Student: A lone tryptophan sits in a helix of the site on our target, a DUF1580 domain-containing protein from Planctomycetota. The binder is a nanobody.

The target sequence is MLTVSPGDVLLPVPTAVEKAIGYRPHPTTCTRWTRHGVRGVKLETVVVGGRPRTTEAAVIAFVEAQTANADAPQSDI

The starting nanobody is QLQLVESGGGLVQAGGSMRLSCAASRNVYYSMVAWHRQAPGKQRELVAKIRKETPYYADSVKGRFTISRDNTKNTVYLQMNSLKVEDTAVYYCAARFVLPTQIYWGQGTQVTVSS

Here is the predicted structure of the unmutated complex.
Amino acid sequence: MLTVSPGDVLLPVPTAVEKAIGYRPHPTTCTRWTRHGVRGVKLETVVVGGRPRTTEAAVIAFVEAQTANADAPQSDI
Amino acid sequence: QLQLVESGGGLVQAGGSMRLSCAASRNVYYSMVAWHRQAPGKQRELVAKIRKETPYYADSVKGRFTISRDNTKNTVYLQMNSLKVEDTAVYYCAARFVLPTQIYWGQGTQVTVSS
């Protein structure tokens, strides 16, 4: 369930992703992230007018969930 | 697609200082960004890395090198102080993304430390 905090703006998924991490994903990628997720974690949305919306904060949380093991001191990069 | 462009390399005397820059074509704040180096005839080795505000350093450079960033410019820096001849290498910037998992490398900048 998408958590919306004071100051958050609901945006189209590609727009929210671009604002958070600097590139605009293709619509099929957006569908994949919101419906299926990556490594068991979905990008959270609400539906507004039949279209998924999300926030910059939700995209950041989604990215953080994907990078939890990447911050280990011995990570491969 | 991400582009990484290293700059700031050159010739410096031992004991000197130099700052390398890695300019990214998009936001890399939430990515692991690393400096690696490769001396002639040696394997490429990690020098320092940073994600968000958390730096990590190889033991051989702790106390001499500082990794930092300017997020308004999508740029990560390596400040190298107290340089030694053994620091002579090509220095590479790399960034690892996780959506999708992809590692990008710059083309490198030469650092030469003369005695």

How should I read the mutants?

Tutor: Every structure and outcome here comes from computation, and nothing is measured in a lab. Each mutant is made from, and compared with, the best design so far, which we call the template. Residues are numbered sequentially along each chain, not by an antibody scheme.

Student: What does Y30E, in the nanobody's CDR1, do?

Tutor: It underperforms the start in silico and is dropped. An aromatic ring gives way to a negative charge, but neither design has a reliable placement on the target, so contacts cannot explain the result.

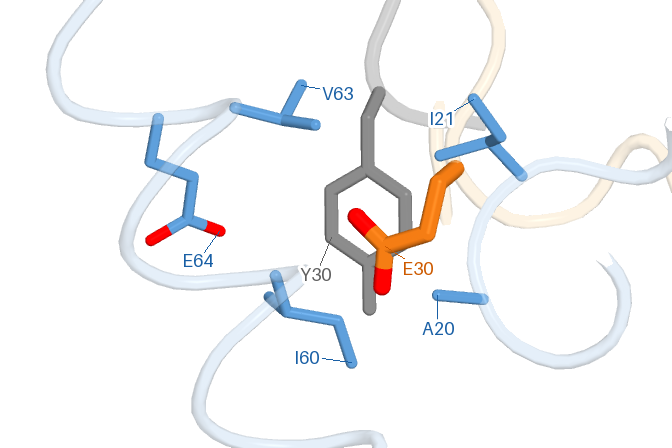
Y30E near target A20, I21, I60, V63 and E64, with the old side chain gray, the new one orange and target residues blue. The close-ups each come from a single predicted structure, whose polar contacts are dashed; only those that persist from model to model count as bonds in the text.

Student: And A95N, in CDR3?

Tutor: It scores about level with the start, which stays the template. A methyl group becomes a larger, polar amide, and how the nanobody docks remains uncertain either way.

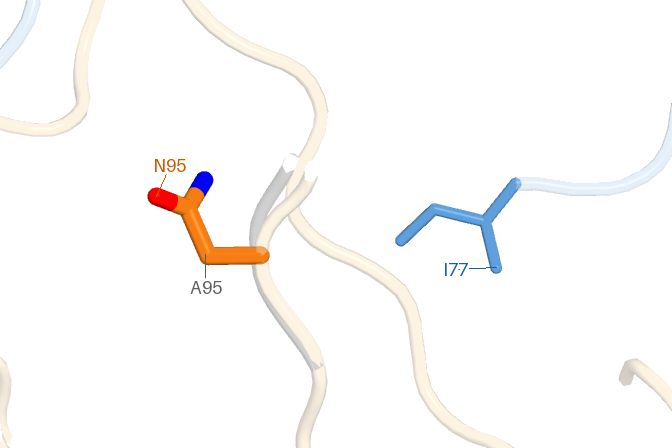
A95N with target I77, the old binder laid onto the new pose.

Student: What about I103H, further along CDR3?

Tutor: That mutant comes out ahead in the prediction and becomes the template. The nanobody now takes a defined position, yet its H103 makes no consistent contact with the target. A polar ring seems to suit this spot better than a branched hydrocarbon, though the contacts don't say why.

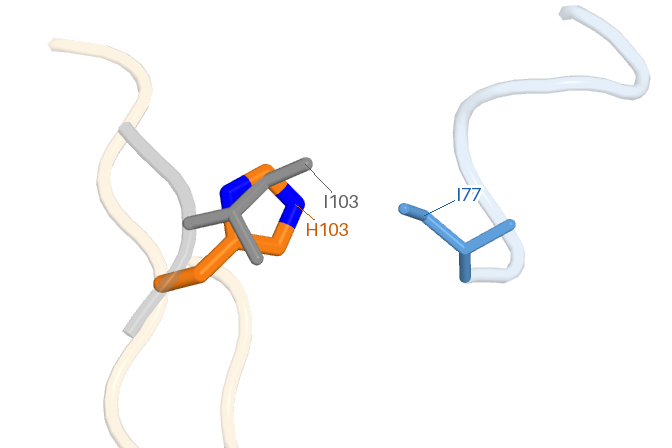
I103H shown with target I77.

Student: How does K52R fare in CDR2?

Tutor: It scores below the template. The binder's K52 lies against target E64 and forms a salt bridge with it, whereas the arginine mutant has no dependable pose. Both residues are positive, so the broader guanidinium group may simply fit less well.

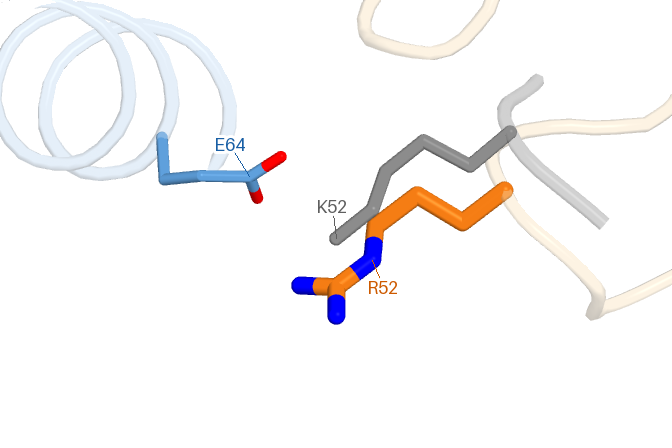
K52R shown with target E64.

Student: And next door, R51I?

Tutor: It comes out far behind in the prediction. The binder's R51 makes a salt bridge to target E64, and both hydrogen-bonds to and rests against target T67. Isoleucine offers neither a charge nor a side-chain donor, which probably explains why the docking becomes uncertain.

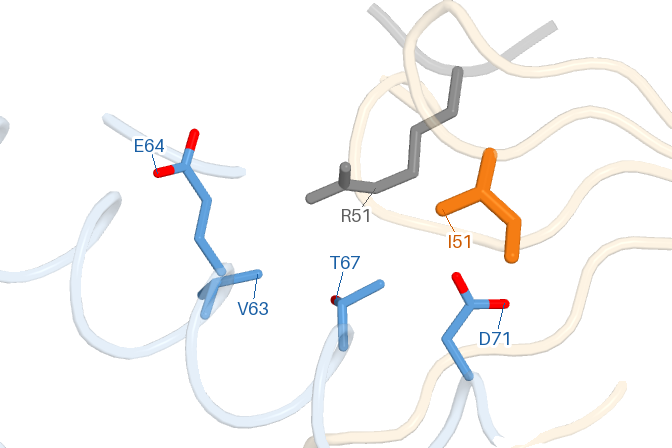
R51I with target V63, E64, T67 and D71.

Student: What happens with R51K?

Tutor: It is far inferior by the score, so R51 stays. Lysine keeps the charge, but the model can no longer place the nanobody reliably. I infer that charge alone is insufficient, and that arginine's flat, multi-donor tip is what lets it engage target E64 and T67 together.

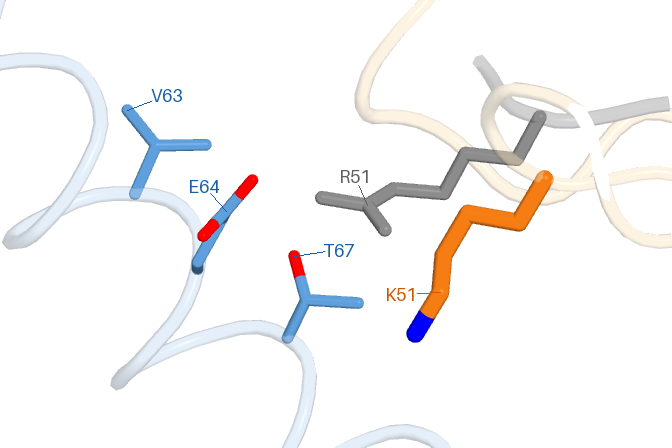
R51K with target V63, E64 and T67.

Student: Back in CDR1, what does Y30D do?

Tutor: It underperforms by a wide margin in silico. In this template, the binder's Y30 nestles against target A20, I21 and I60, a nonpolar patch on the helices. With aspartate, no clear pose emerges. A short, charged side chain would cover that patch poorly and be costly to strip of water, which may apply to Y30E too.

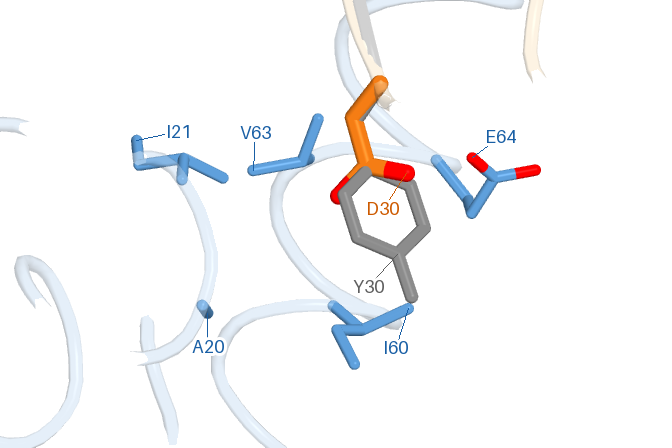
Y30D laid onto the earlier design's pose, with target A20, I21, I60, V63 and E64.

Student: How about P100Q, in CDR3?

Tutor: It outperforms the template in silico, so we carry I103H+P100Q forward. Glutamine leans on target Y23 just as proline does, and the differences lie elsewhere. Binder F97 now meets target G22, while binder V98 gains contact with target I21 and a backbone hydrogen bond to Y23. In exchange, binder N27, V98 and L99 let go of target I21, Q66 and V38, respectively. Removing proline's constraint may let the loop settle better along the target.

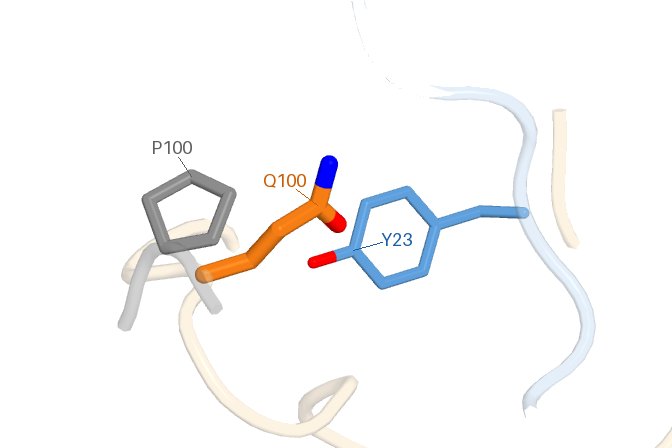
P100Q shown with target Y23.

Student: What does Y30H give?

Tutor: It comes out behind in the prediction. The binder's Y30 now touches target I21, I60 and E64. Histidine still reaches the isoleucines and hydrogen-bonds to E64, but binder V98 loses touch with target I21. Taken with the acidic mutants, this suggests that a large, mostly nonpolar ring matters more here than an added polar bond.

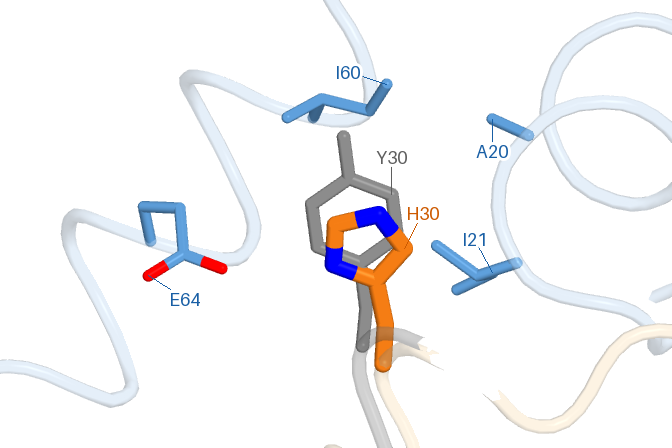
Y30H with target A20, I21, I60 and E64.

Student: And Y56W, in CDR2?

Tutor: The prediction is essentially a tie, and the template keeps Y56. Neither ring stays in contact with the target, which may be why the swap matters little. Elsewhere, binder K49 picks up target Q74, while binder V98 parts from target I21.

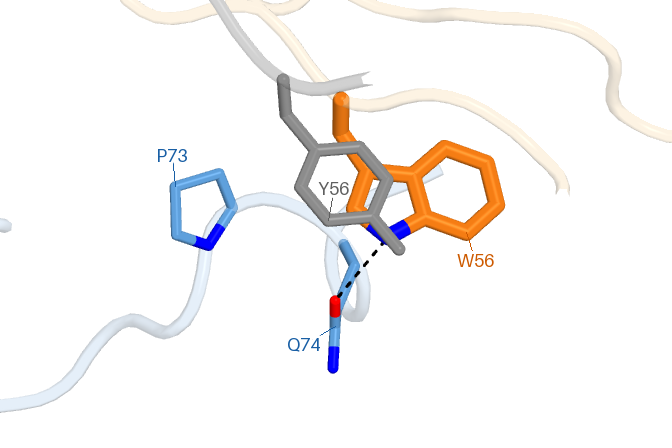
Y56W with target P73 and Q74.

Student: What about V98Y, in CDR3?

Tutor: It scores far below the template. The binder's V98 fits against target I21 and V63 while its backbone hydrogen-bonds to Y23. With tyrosine, the nanobody has no settled placement. The ring is probably too bulky for a spot where the backbone comes so close to the target.

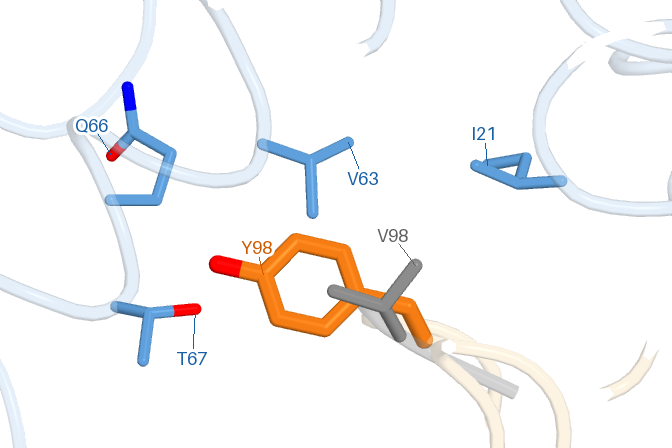
V98Y with target I21, V63, Q66 and T67.

Student: And V98P?

Tutor: It is far superior by the score, making I103H+P100Q+V98P the template. Proline retains the contact with target V63 and the backbone hydrogen bond to Y23, though not the contact with I21. It has no amide hydrogen, but its carbonyl can still accept a bond. No added contact explains the gain. Perhaps proline, compact where tyrosine is bulky, holds the loop in a shape that fits.

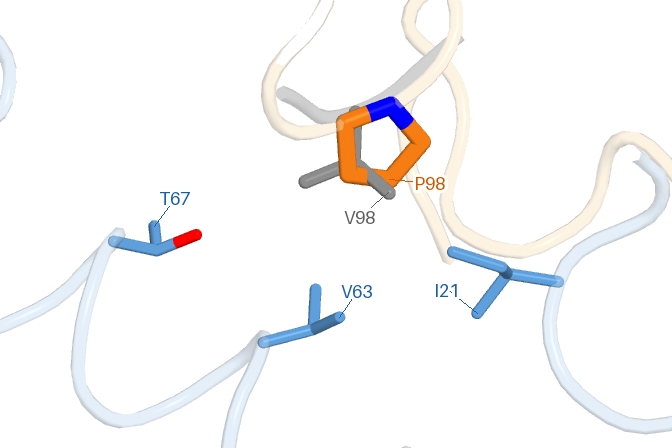
V98P with target I21, V63 and T67.

Student: Returning to CDR2, how does K52D do?

Tutor: It falls far behind in the prediction, and K52 stays. Lysine's packing and salt bridge with target E64 give way to an unresolved pose. Aspartate would set one negative charge near another. Given K52R as well, the position seems to need both lysine's charge and its slender shape.

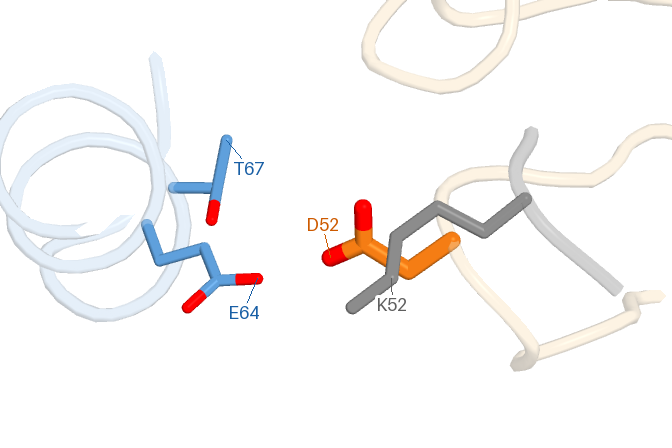
K52D with target E64 and T67.

Student: What does A34V do, in CDR1?

Tutor: That mutant is inferior by the score and is set aside. The binder's A34 sits against I77, the last residue of the target sequence, while valine only grazes it. The larger side chain makes less contact, possibly because its branches nudge the target's tail away.

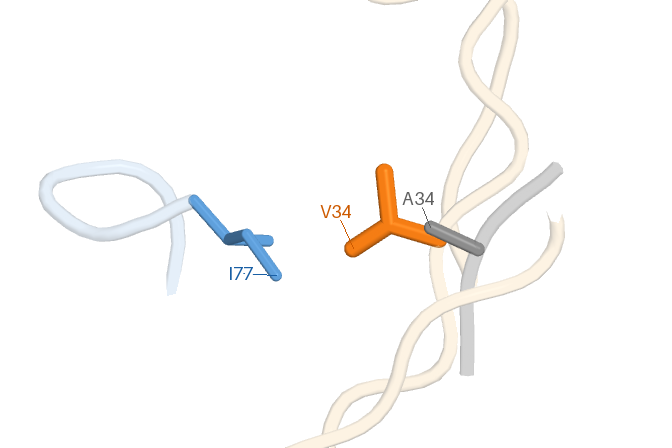
A34V shown with target I77.

Student: How about L99W, in CDR3?

Tutor: In silico it underperforms badly. The binder's L99 tucks against W33, the target's tryptophan, along with F62 and Q66. The new indole keeps those partners and adds target V63, which binder Y30 also reaches. However, binder P98 loses V63, and binder R51 loses its salt bridge to target E64. The extra bulk seems to shift the interface at the expense of more valuable interactions.

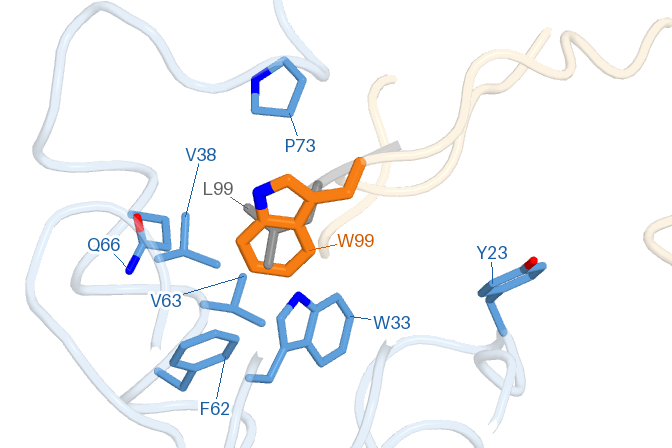
L99W with target Y23, W33, V38, F62, V63, Q66 and P73.

Student: And S31Y, in CDR1?

Tutor: It scores far below the template, so serine stays. The binder's S31 only brushes target I21, and the tyrosine mutant cannot be placed with any certainty. Light contact need not mean spare room: a large ring may crowd the target or the nanobody's own loops.

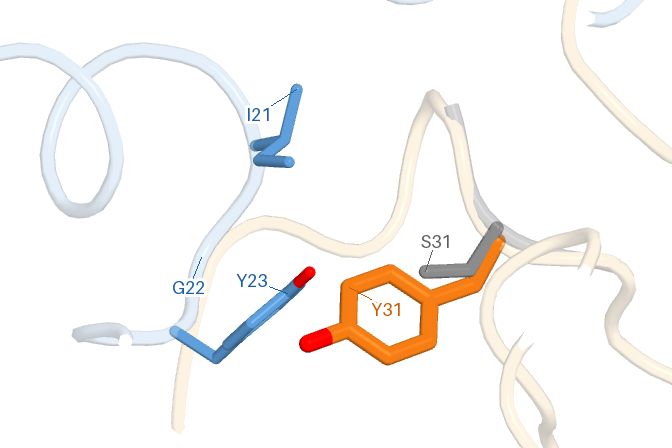
S31Y laid onto the earlier design's pose, with target I21, G22 and Y23.

Student: Which design is best overall?

Tutor: V98P+P100Q+H103's parent mutation I103H together give the best design, which comes out far ahead of the start and has a confidently predicted interface.

Its sequence is QLQLVESGGGLVQAGGSMRLSCAASRNVYYSMVAWHRQAPGKQRELVAKIRKETPYYADSVKGRFTISRDNTKNTVYLQMNSLKVEDTAVYYCAARFPLQTQHYWGQGTQVTVSS

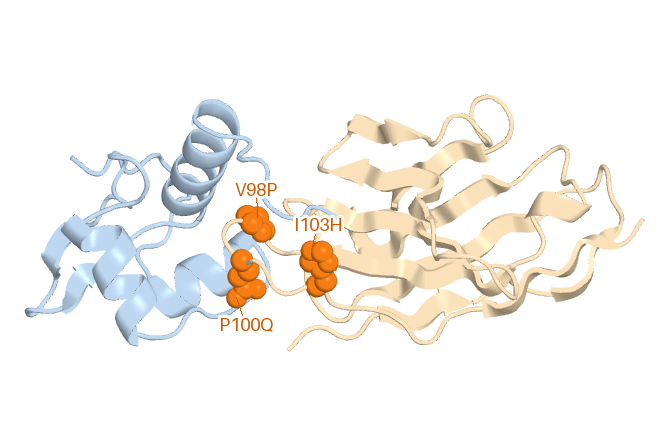
The whole final complex, with the target pale blue, the binder pale orange and the side chains changed by V98P+P100Q+I103H as orange spheres.

Student: So what does this target want from a binder?

Tutor: On the target's helices, the predictions favor nonpolar side chains of the right size. That means the binder's Y30 over target I21 and I60, a compact P98 against target V63, and L99 against target W33, F62 and Q66.

They also favor positive charges facing the target's acids, specifically arginine at binder position 51 and lysine at 52 for target E64. Binder R26 and K49 form salt bridges with target E18 and D76, respectively, though no mutant tests them.

On the target's loops, Y23 takes a backbone hydrogen bond from binder P98 and is flanked by binder Q1, F97 and Q100, with glutamine preferred over proline at 100. Target I77 rests among binder A34, A94, R96 and H103, and in the final model that histidine also hydrogen-bonds to the backbone of target S75.

For predicted binding, avoid acids at binder positions 30 and 52, a smaller ring at 30, isoleucine at 51, and exchanging arginine and lysine at 51 or 52. Avoid added bulk at 31, 34, 98 and 99 as well, even where it brings new contacts.